# Mutating a nanobody against a bacterial DUF3718 domain-containing protein

The target is a bacterial DUF3718 domain-containing protein, possibly a single domain of it: MKVILFLVISGISNGSDEAFNYQLQKEYTDTKECVQASIIMRKVLRAEDNLQARETDVFAHCEISKEGLNAEEYSQESNKIRRLEKFYTTTKW

Starting nanobody, numbered sequentially like the target: QVQLQESGGGLVQAGGSLRLSCAVSGITVSDAHMYWYRQAPGKQRELVAIITDIGLEFYADSAKGRFTISRDNTKNTVYLQMDNLKPEDTAVYYCNARRGGVSYWGQGTQVTVSS

Co-folded model of the target and the binder:
Amino acid sequence: MKVILFLVISGISNGSDEAFNYQLQKEYTDTKECVQASIIMRKVLRAEDNLQARETDVFAHCEISKEGLNAEEYSQESNKIRRLEKFYTTTKW
Amino acid sequence: QVQLQESGGGLVQAGGSLRLSCAVSGITVSDAHMYWYRQAPGKQRELVAIITDIGLEFYADSAKGRFTISRDNTKNTVYLQMDNLKPEDTAVYYCNARRGGVSYWGQGTQVTVSS
Repeated sequence: MKVILFLVISGISNGSDEAFNYQLQKEYTDTKECVQASIIMRKVLRAEDNLQARETDVFAHCEISKEGLNAEEYSQESNKIRRLEKFYTTTKW
Repeated sequence: QVQLQESGGGLVQAGGSLRLSCAVSGITVSDAHMYWYRQAPGKQRELVAIITDIGLEFYADSAKGRFTISRDNTKNTVYLQMDNLKPEDTAVYYCNARRGGVSYWGQGTQVTVSS
């Protein structure tokens, strides 16, 4: 099973006043690892980027690949991601 | 003083490979988020790859499967291995370090991919 962490880094450059939106990804085989990494990366990257740009945001989200899953399997795995995100966002770990 | 020095660029035929290096002094690469950007003439600069301070690697869709970012902490150096190069990869490649809210840039290295 393939889970993809999508990472989006956006903002407005203080030097050029140009908007940027960078989209990157990393593959995982374990849903829990992906969700944990997404929460960590939001914290880590937000803390480091505040001085070079304004209106900066770091978005990180895990998605299950649809390949090899029927609609019910995909929905169940996607709901698992949402439950893990809520759990790790609200629980110290 | 913090300095970033890129090297390894040049002219290569399509399908070829290059390894870019970014030698860093003044900060420790494993304490920073390390980035490779590129900018082609007339285009907006784009982020190609990240290796975070905790060692996670992320790639833009255009680089996925062809490029590999890495670091050697003993040499305080970051690499970009570029395989299966295409003419659209032609650009100036910049190394960037971000640590403690401060951004440091190299001068760039030219990569030219001929068809």

All structures and binding effects here were computed, not measured.

## 1. Y35F and G100Y

The nanobody's Tyr35 grazed target Leu45, and Gly100 in CDR3 had no steady partner. With both mutated, the variant ranked far lower than the start. No reliable binding pose emerged, so the contacts could not show why.

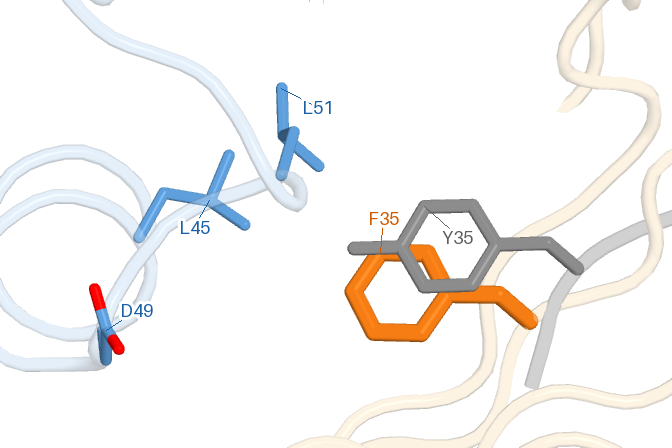
Y35F near target Leu45, Asp49 and Leu51, with the old side chain gray, the new one orange and target residues blue. These views use one predicted model apiece and draw its polar contacts as dashes; only those that persist from model to model count as bonds in the text.

## 2. F58Y and R99L

Phe58 in CDR2 lay against target Leu5, Leu7, Leu24, Gln25, Lys26 and Met41, while Arg99 in CDR3 brushed target Glu48. The pair was expected to reduce affinity sharply, and gave no trustworthy pose. A hydroxyl may be costly in that largely hydrophobic spot, though R99L could also have been responsible.

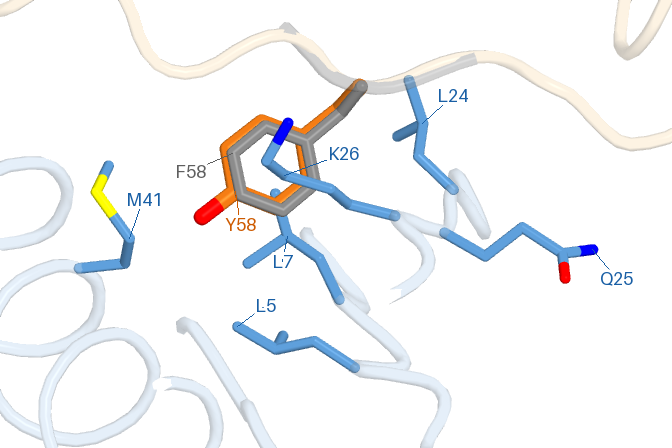
F58Y overlaid on the earlier pose, with target Leu5, Leu7, Leu24 and Met41.

## 3. D53E and E57D

Both CDR2 residues made only glancing contacts, Asp53 with target Val44 and Glu57 with target Gln25 and Lys26. The swaps were predicted to stabilize the complex, and both were carried forward. Glu53 found no steady partner, but Asp57 formed a salt bridge with Lys26. The shorter side chain probably placed its charge better.

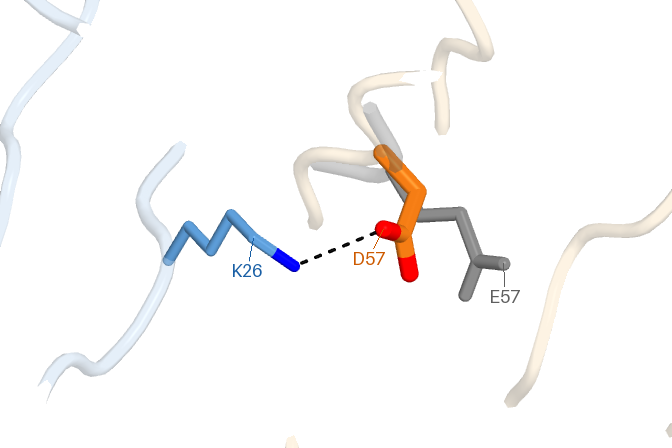
E57D beside target Lys26.

## 4. F58W and R99Y

These mutations replaced the ring resting on target Leu24, Met41 and their neighbors, and the arginine grazing target Glu48. By the model, the variant was much less likely to bind than the best design so far. Its pose was unresolved. Tryptophan may have been too bulky, but the loss of Arg99 again confounded the comparison.

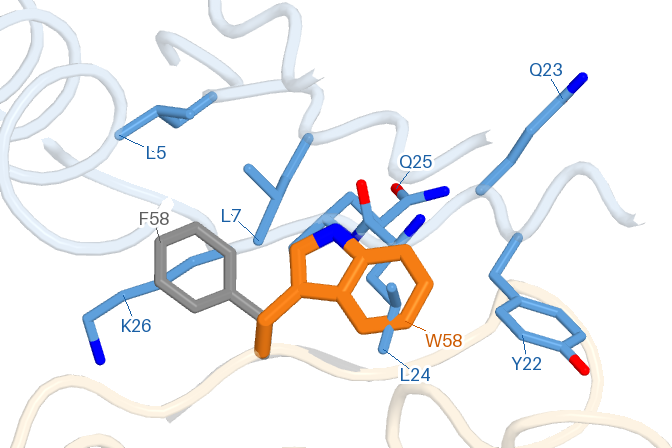
F58W overlaid on the earlier pose, near target Leu5, Leu7 and Tyr22 through Lys26.

## 5. T52V

Thr52 in CDR2 sat against target Met41. Valine here was expected to enhance affinity, making this the best design so far. Val52 kept Met41 and also reached target Leu45. Replacing a hydroxyl with a methyl preserves the branched shape, and probably suited this greasy helix face better.

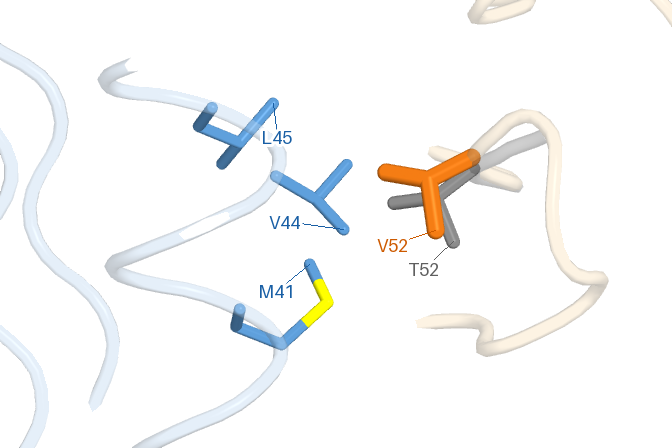
T52V with target Met41, Val44 and Leu45.

## 6. Y59K

Tyr59 in CDR2 made a backbone-to-backbone hydrogen bond with Gln25 on a target strand. The lysine variant ranked lower. The backbone bond survived, but framework Lys64 lost its own hydrogen bond and packing with Gln25. The side chain at 59 may therefore help position its neighbors.

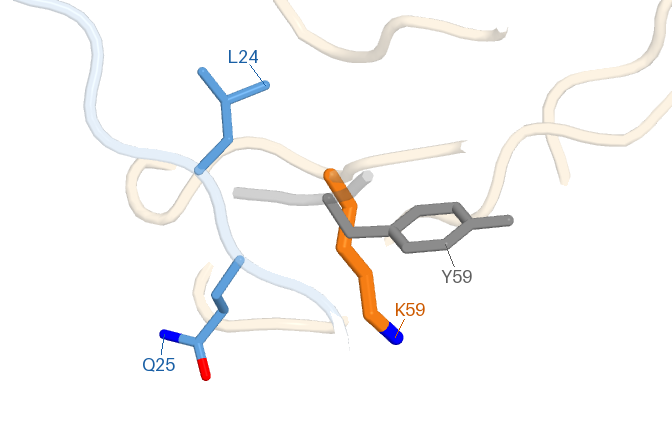
Y59K near target Leu24 and Gln25.

## 7. Y35F and Y59V

Tyr35 lightly touched target Leu45, and Tyr59 held target Gln25 through its backbone. Predicted affinity was about unchanged, so neither mutation was kept. Phe35 packed against target Leu51, Val59 retained the backbone bond, and Lys64 stayed on Gln25. These may have offset Gly101's lost hydrogen bonds to target Glu48 and Leu51.

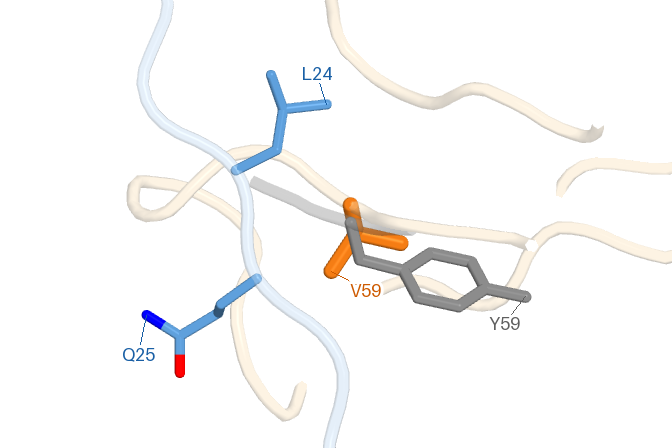
Y59V near target Leu24 and Gln25.

## 8. D57Y and Y59W

Asp57 supplied the salt bridge to target Lys26, and Tyr59 the backbone bond to target Gln25. A much weaker binder was expected from this pair. Both new rings packed on Lys26 and the backbone bond held, but the salt bridge vanished and Lys64 left Gln25. Aromatic packing was apparently a poor substitute for those polar contacts.

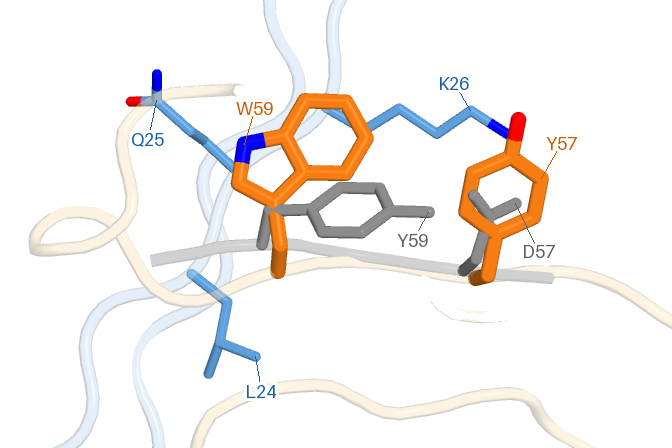
D57Y and Y59W with target Leu24, Gln25 and Lys26.

## 9. D57Q and Y59N

Amides replaced the same two partners of target Lys26 and Gln25. This was predicted to destabilize the complex severely. Neutral Gln57 only skimmed Lys26, and although Asn59 kept the backbone bond, Lys64 again lost Gln25. The drop exceeded that of Y59K alone, suggesting that the charge at 57 mattered.

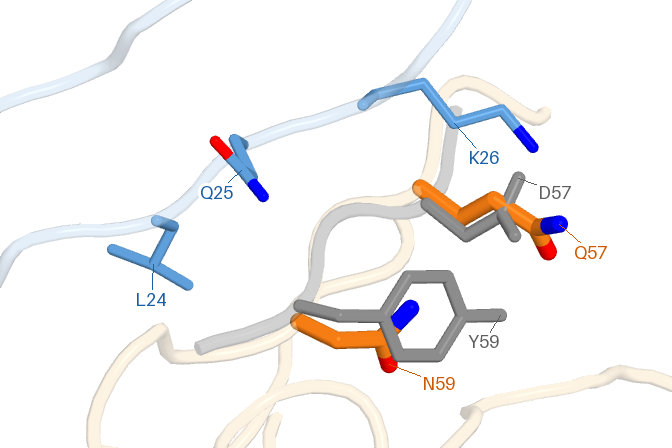
D57Q and Y59N with target Leu24, Gln25 and Lys26.

## 10. Y59D and R98S

Tyr59 bonded to target Gln25, while Arg98 in CDR3 lay against target Glu48 and Asn50 and hydrogen-bonded to the backbone of Asp49. The variant was less likely to bind, by the model. Ser98 bonded to Asn50 but reached neither acidic residue. Asp59 kept its backbone bond, yet framework Asp61 and Lys64 lost their hydrogen bonds to Gln25. Either set of losses could have contributed.

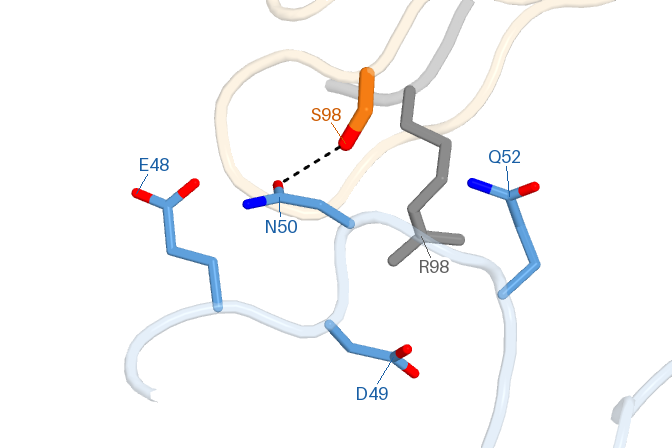
R98S with target Glu48, Asp49, Asn50 and Gln52.

## 11. E53D and V102R

Glu53 had no steady partner, and Val102 in CDR3 brushed target Leu51. The variant ranked about level and was not adopted. The restored Asp53 grazed target Val44, and Arg102 made no lasting contact. This hinted that E57D had supplied the gain in variant 3.

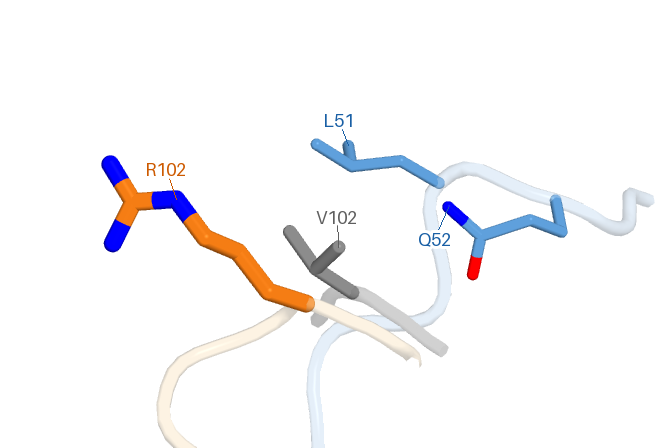
V102R near target Leu51 and Gln52.

## 12. R98Y

Arg98 lay along the target's Glu48–Asn50 loop, bonding to the Asp49 backbone. Tyrosine was expected to reduce affinity. It packed on all three residues and kept that bond, although Gly101 lost its two hydrogen bonds. Since variant 7 tolerated losing those, removing a positive charge beside an acidic loop seemed the likelier cause.

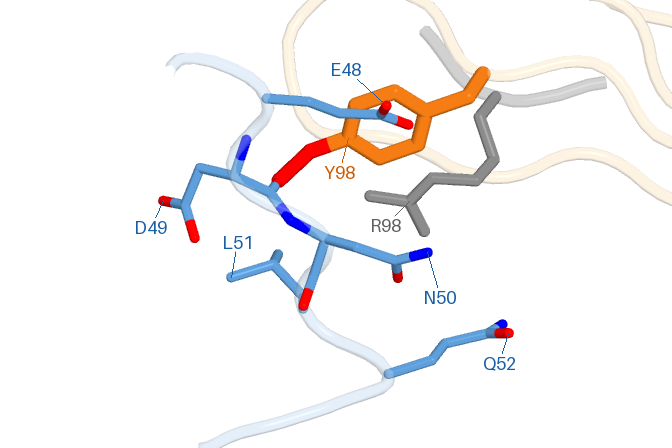
R98Y with target Glu48 through Gln52.

## 13. F58V and S103A

Phe58 covered target Leu5, Leu7, Leu24, Gln25, Lys26 and Met41, and the backbone of Ser103 in CDR3 bonded to target Gln52. The variant was expected to be a stronger binder and became the best design so far. Val58 touched only Leu24, Gln25 and Met41, and Ala103 just grazed Gln52. However, the nanobody's Ile54 and Leu56 gained target Ile40, and His33 gained target Val44. A smaller residue at 58 may have let CDR2 settle against the helix, though neither mutation was tested alone.

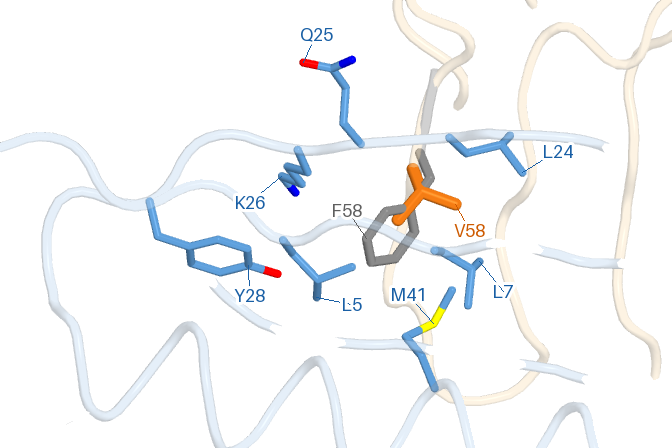
F58V with target Leu5, Leu7, Leu24, Gln25, Lys26 and Met41.

## 14. V102R

Val102 now made slight contact with target Glu48. Arginine left the predicted stability essentially unchanged and was not kept. It too only skimmed Glu48, with no salt bridge, so this position was probably too peripheral to matter.

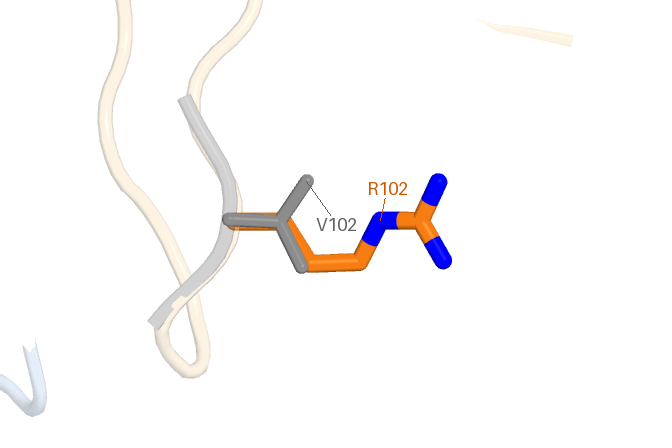
V102R, with no target residue close enough to draw.

## 15. V58T and Y59P

Val58 rested on target Leu24, Gln25 and Met41, next to Tyr59's backbone bond with Gln25. The variant ranked far lower and had no dependable pose. Proline lacks the backbone NH used in strand pairing, and threonine adds a hydroxyl to a hydrophobic contact, so either could have hurt.

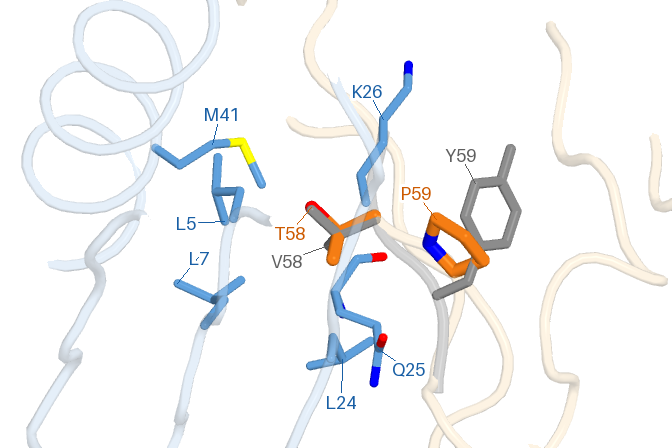
V58T and Y59P overlaid on the earlier pose, near target Leu24, Gln25 and Met41.

## 16. V58N and Y59H

Again the mutations replaced the valine on target Leu24 and Met41 and the tyrosine paired with target Gln25. The model made binding far less likely. Asn58 hydrogen-bonded to the target backbone at Gln25 and Lys26, and His59 added a bond at Gln25. But Asn58 no longer packed on Met41, and Asp61 and Lys64 both lost Gln25. The new bonds apparently could not repay those losses.

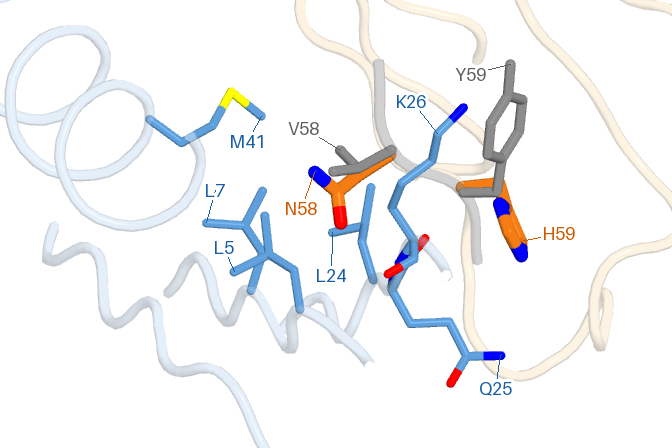
V58N and Y59H with target Leu24, Gln25, Lys26 and Met41.

## 17. H33N

His33 in CDR1 packed against target Val44, Leu45 and Glu48. Asparagine was expected to leave affinity about the same, and histidine stayed. Asn33 gave up the two hydrophobic residues but hydrogen-bonded to Glu48, as did Tyr35, while Arg98 lost its bond to target Asp49. The gains and losses seemed to cancel.

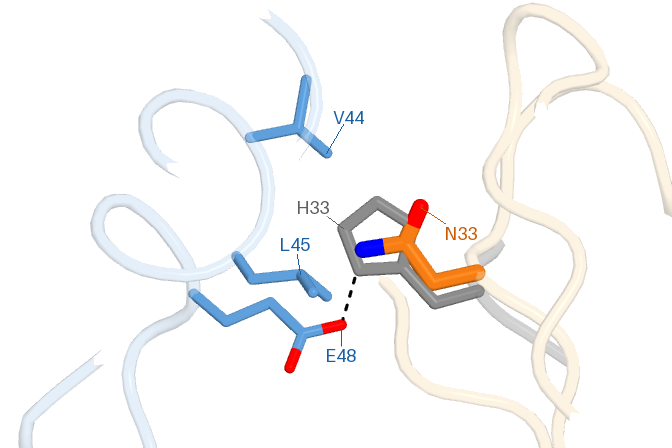
H33N with target Val44, Leu45 and Glu48.

## 18. L56D and R98S

Leu56 in CDR2 covered target Ala37, Ile40 and Met41, and Arg98 hydrogen-bonded to target Asp49, Asn50 and Gln52. Together the mutations were predicted to destabilize the complex greatly. Asp56 barely reached the helix, and Ser98 kept only packing on Asn50. A charge facing hydrophobic residues and the lost hydrogen bonds probably both contributed.

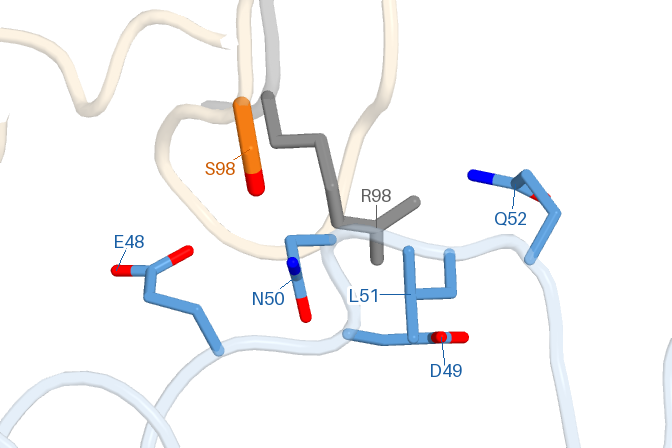
R98S with target Glu48 through Gln52.

## What the predictions favor

Variant 13 was the best overall, carrying T52V, D53E, E57D, F58V and S103A. It ranked far higher than the start and had a confidently predicted interface.

Final sequence: QVQLQESGGGLVQAGGSLRLSCAVSGITVSDAHMYWYRQAPGKQRELVAIIVEIGLDVYADSAKGRFTISRDNTKNTVYLQMDNLKPEDTAVYYCNARRGGVAYWGQGTQVTVSS

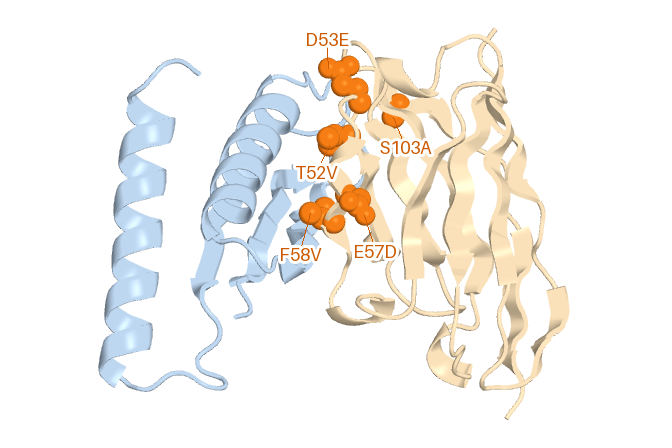
The final complex, with the target pale blue, the nanobody pale orange and the mutated side chains as orange spheres.

The predictions favor hydrophobic CDR2 side chains against the target helix from Ala37 to Leu45, supplied by Val52, Ile54 and Leu56. Compact, nonpolar Val58 spans target Met41 and Leu24, while the nanobody's Tyr37, Leu47 and Ile50 cover target Tyr22 and Leu24.

Polar contacts flank this core. Asp57 pairs with target Lys26, and target Gln25 is held by the backbone of Tyr59 and by Asp61 and Lys64. The target's acidic Glu48–Gln52 loop appears to prefer arginine at 98. Nanobody positions 33, 53 and 102 seem more tolerant.

The changes to avoid, mostly judged from paired mutations, are a charge at 56, a neutral residue at 57, and polar or oversized side chains at 58. Replacing Arg98 or Arg99 also looks risky, as does proline at 59 or any residue there that dislodges Lys64 from target Gln25.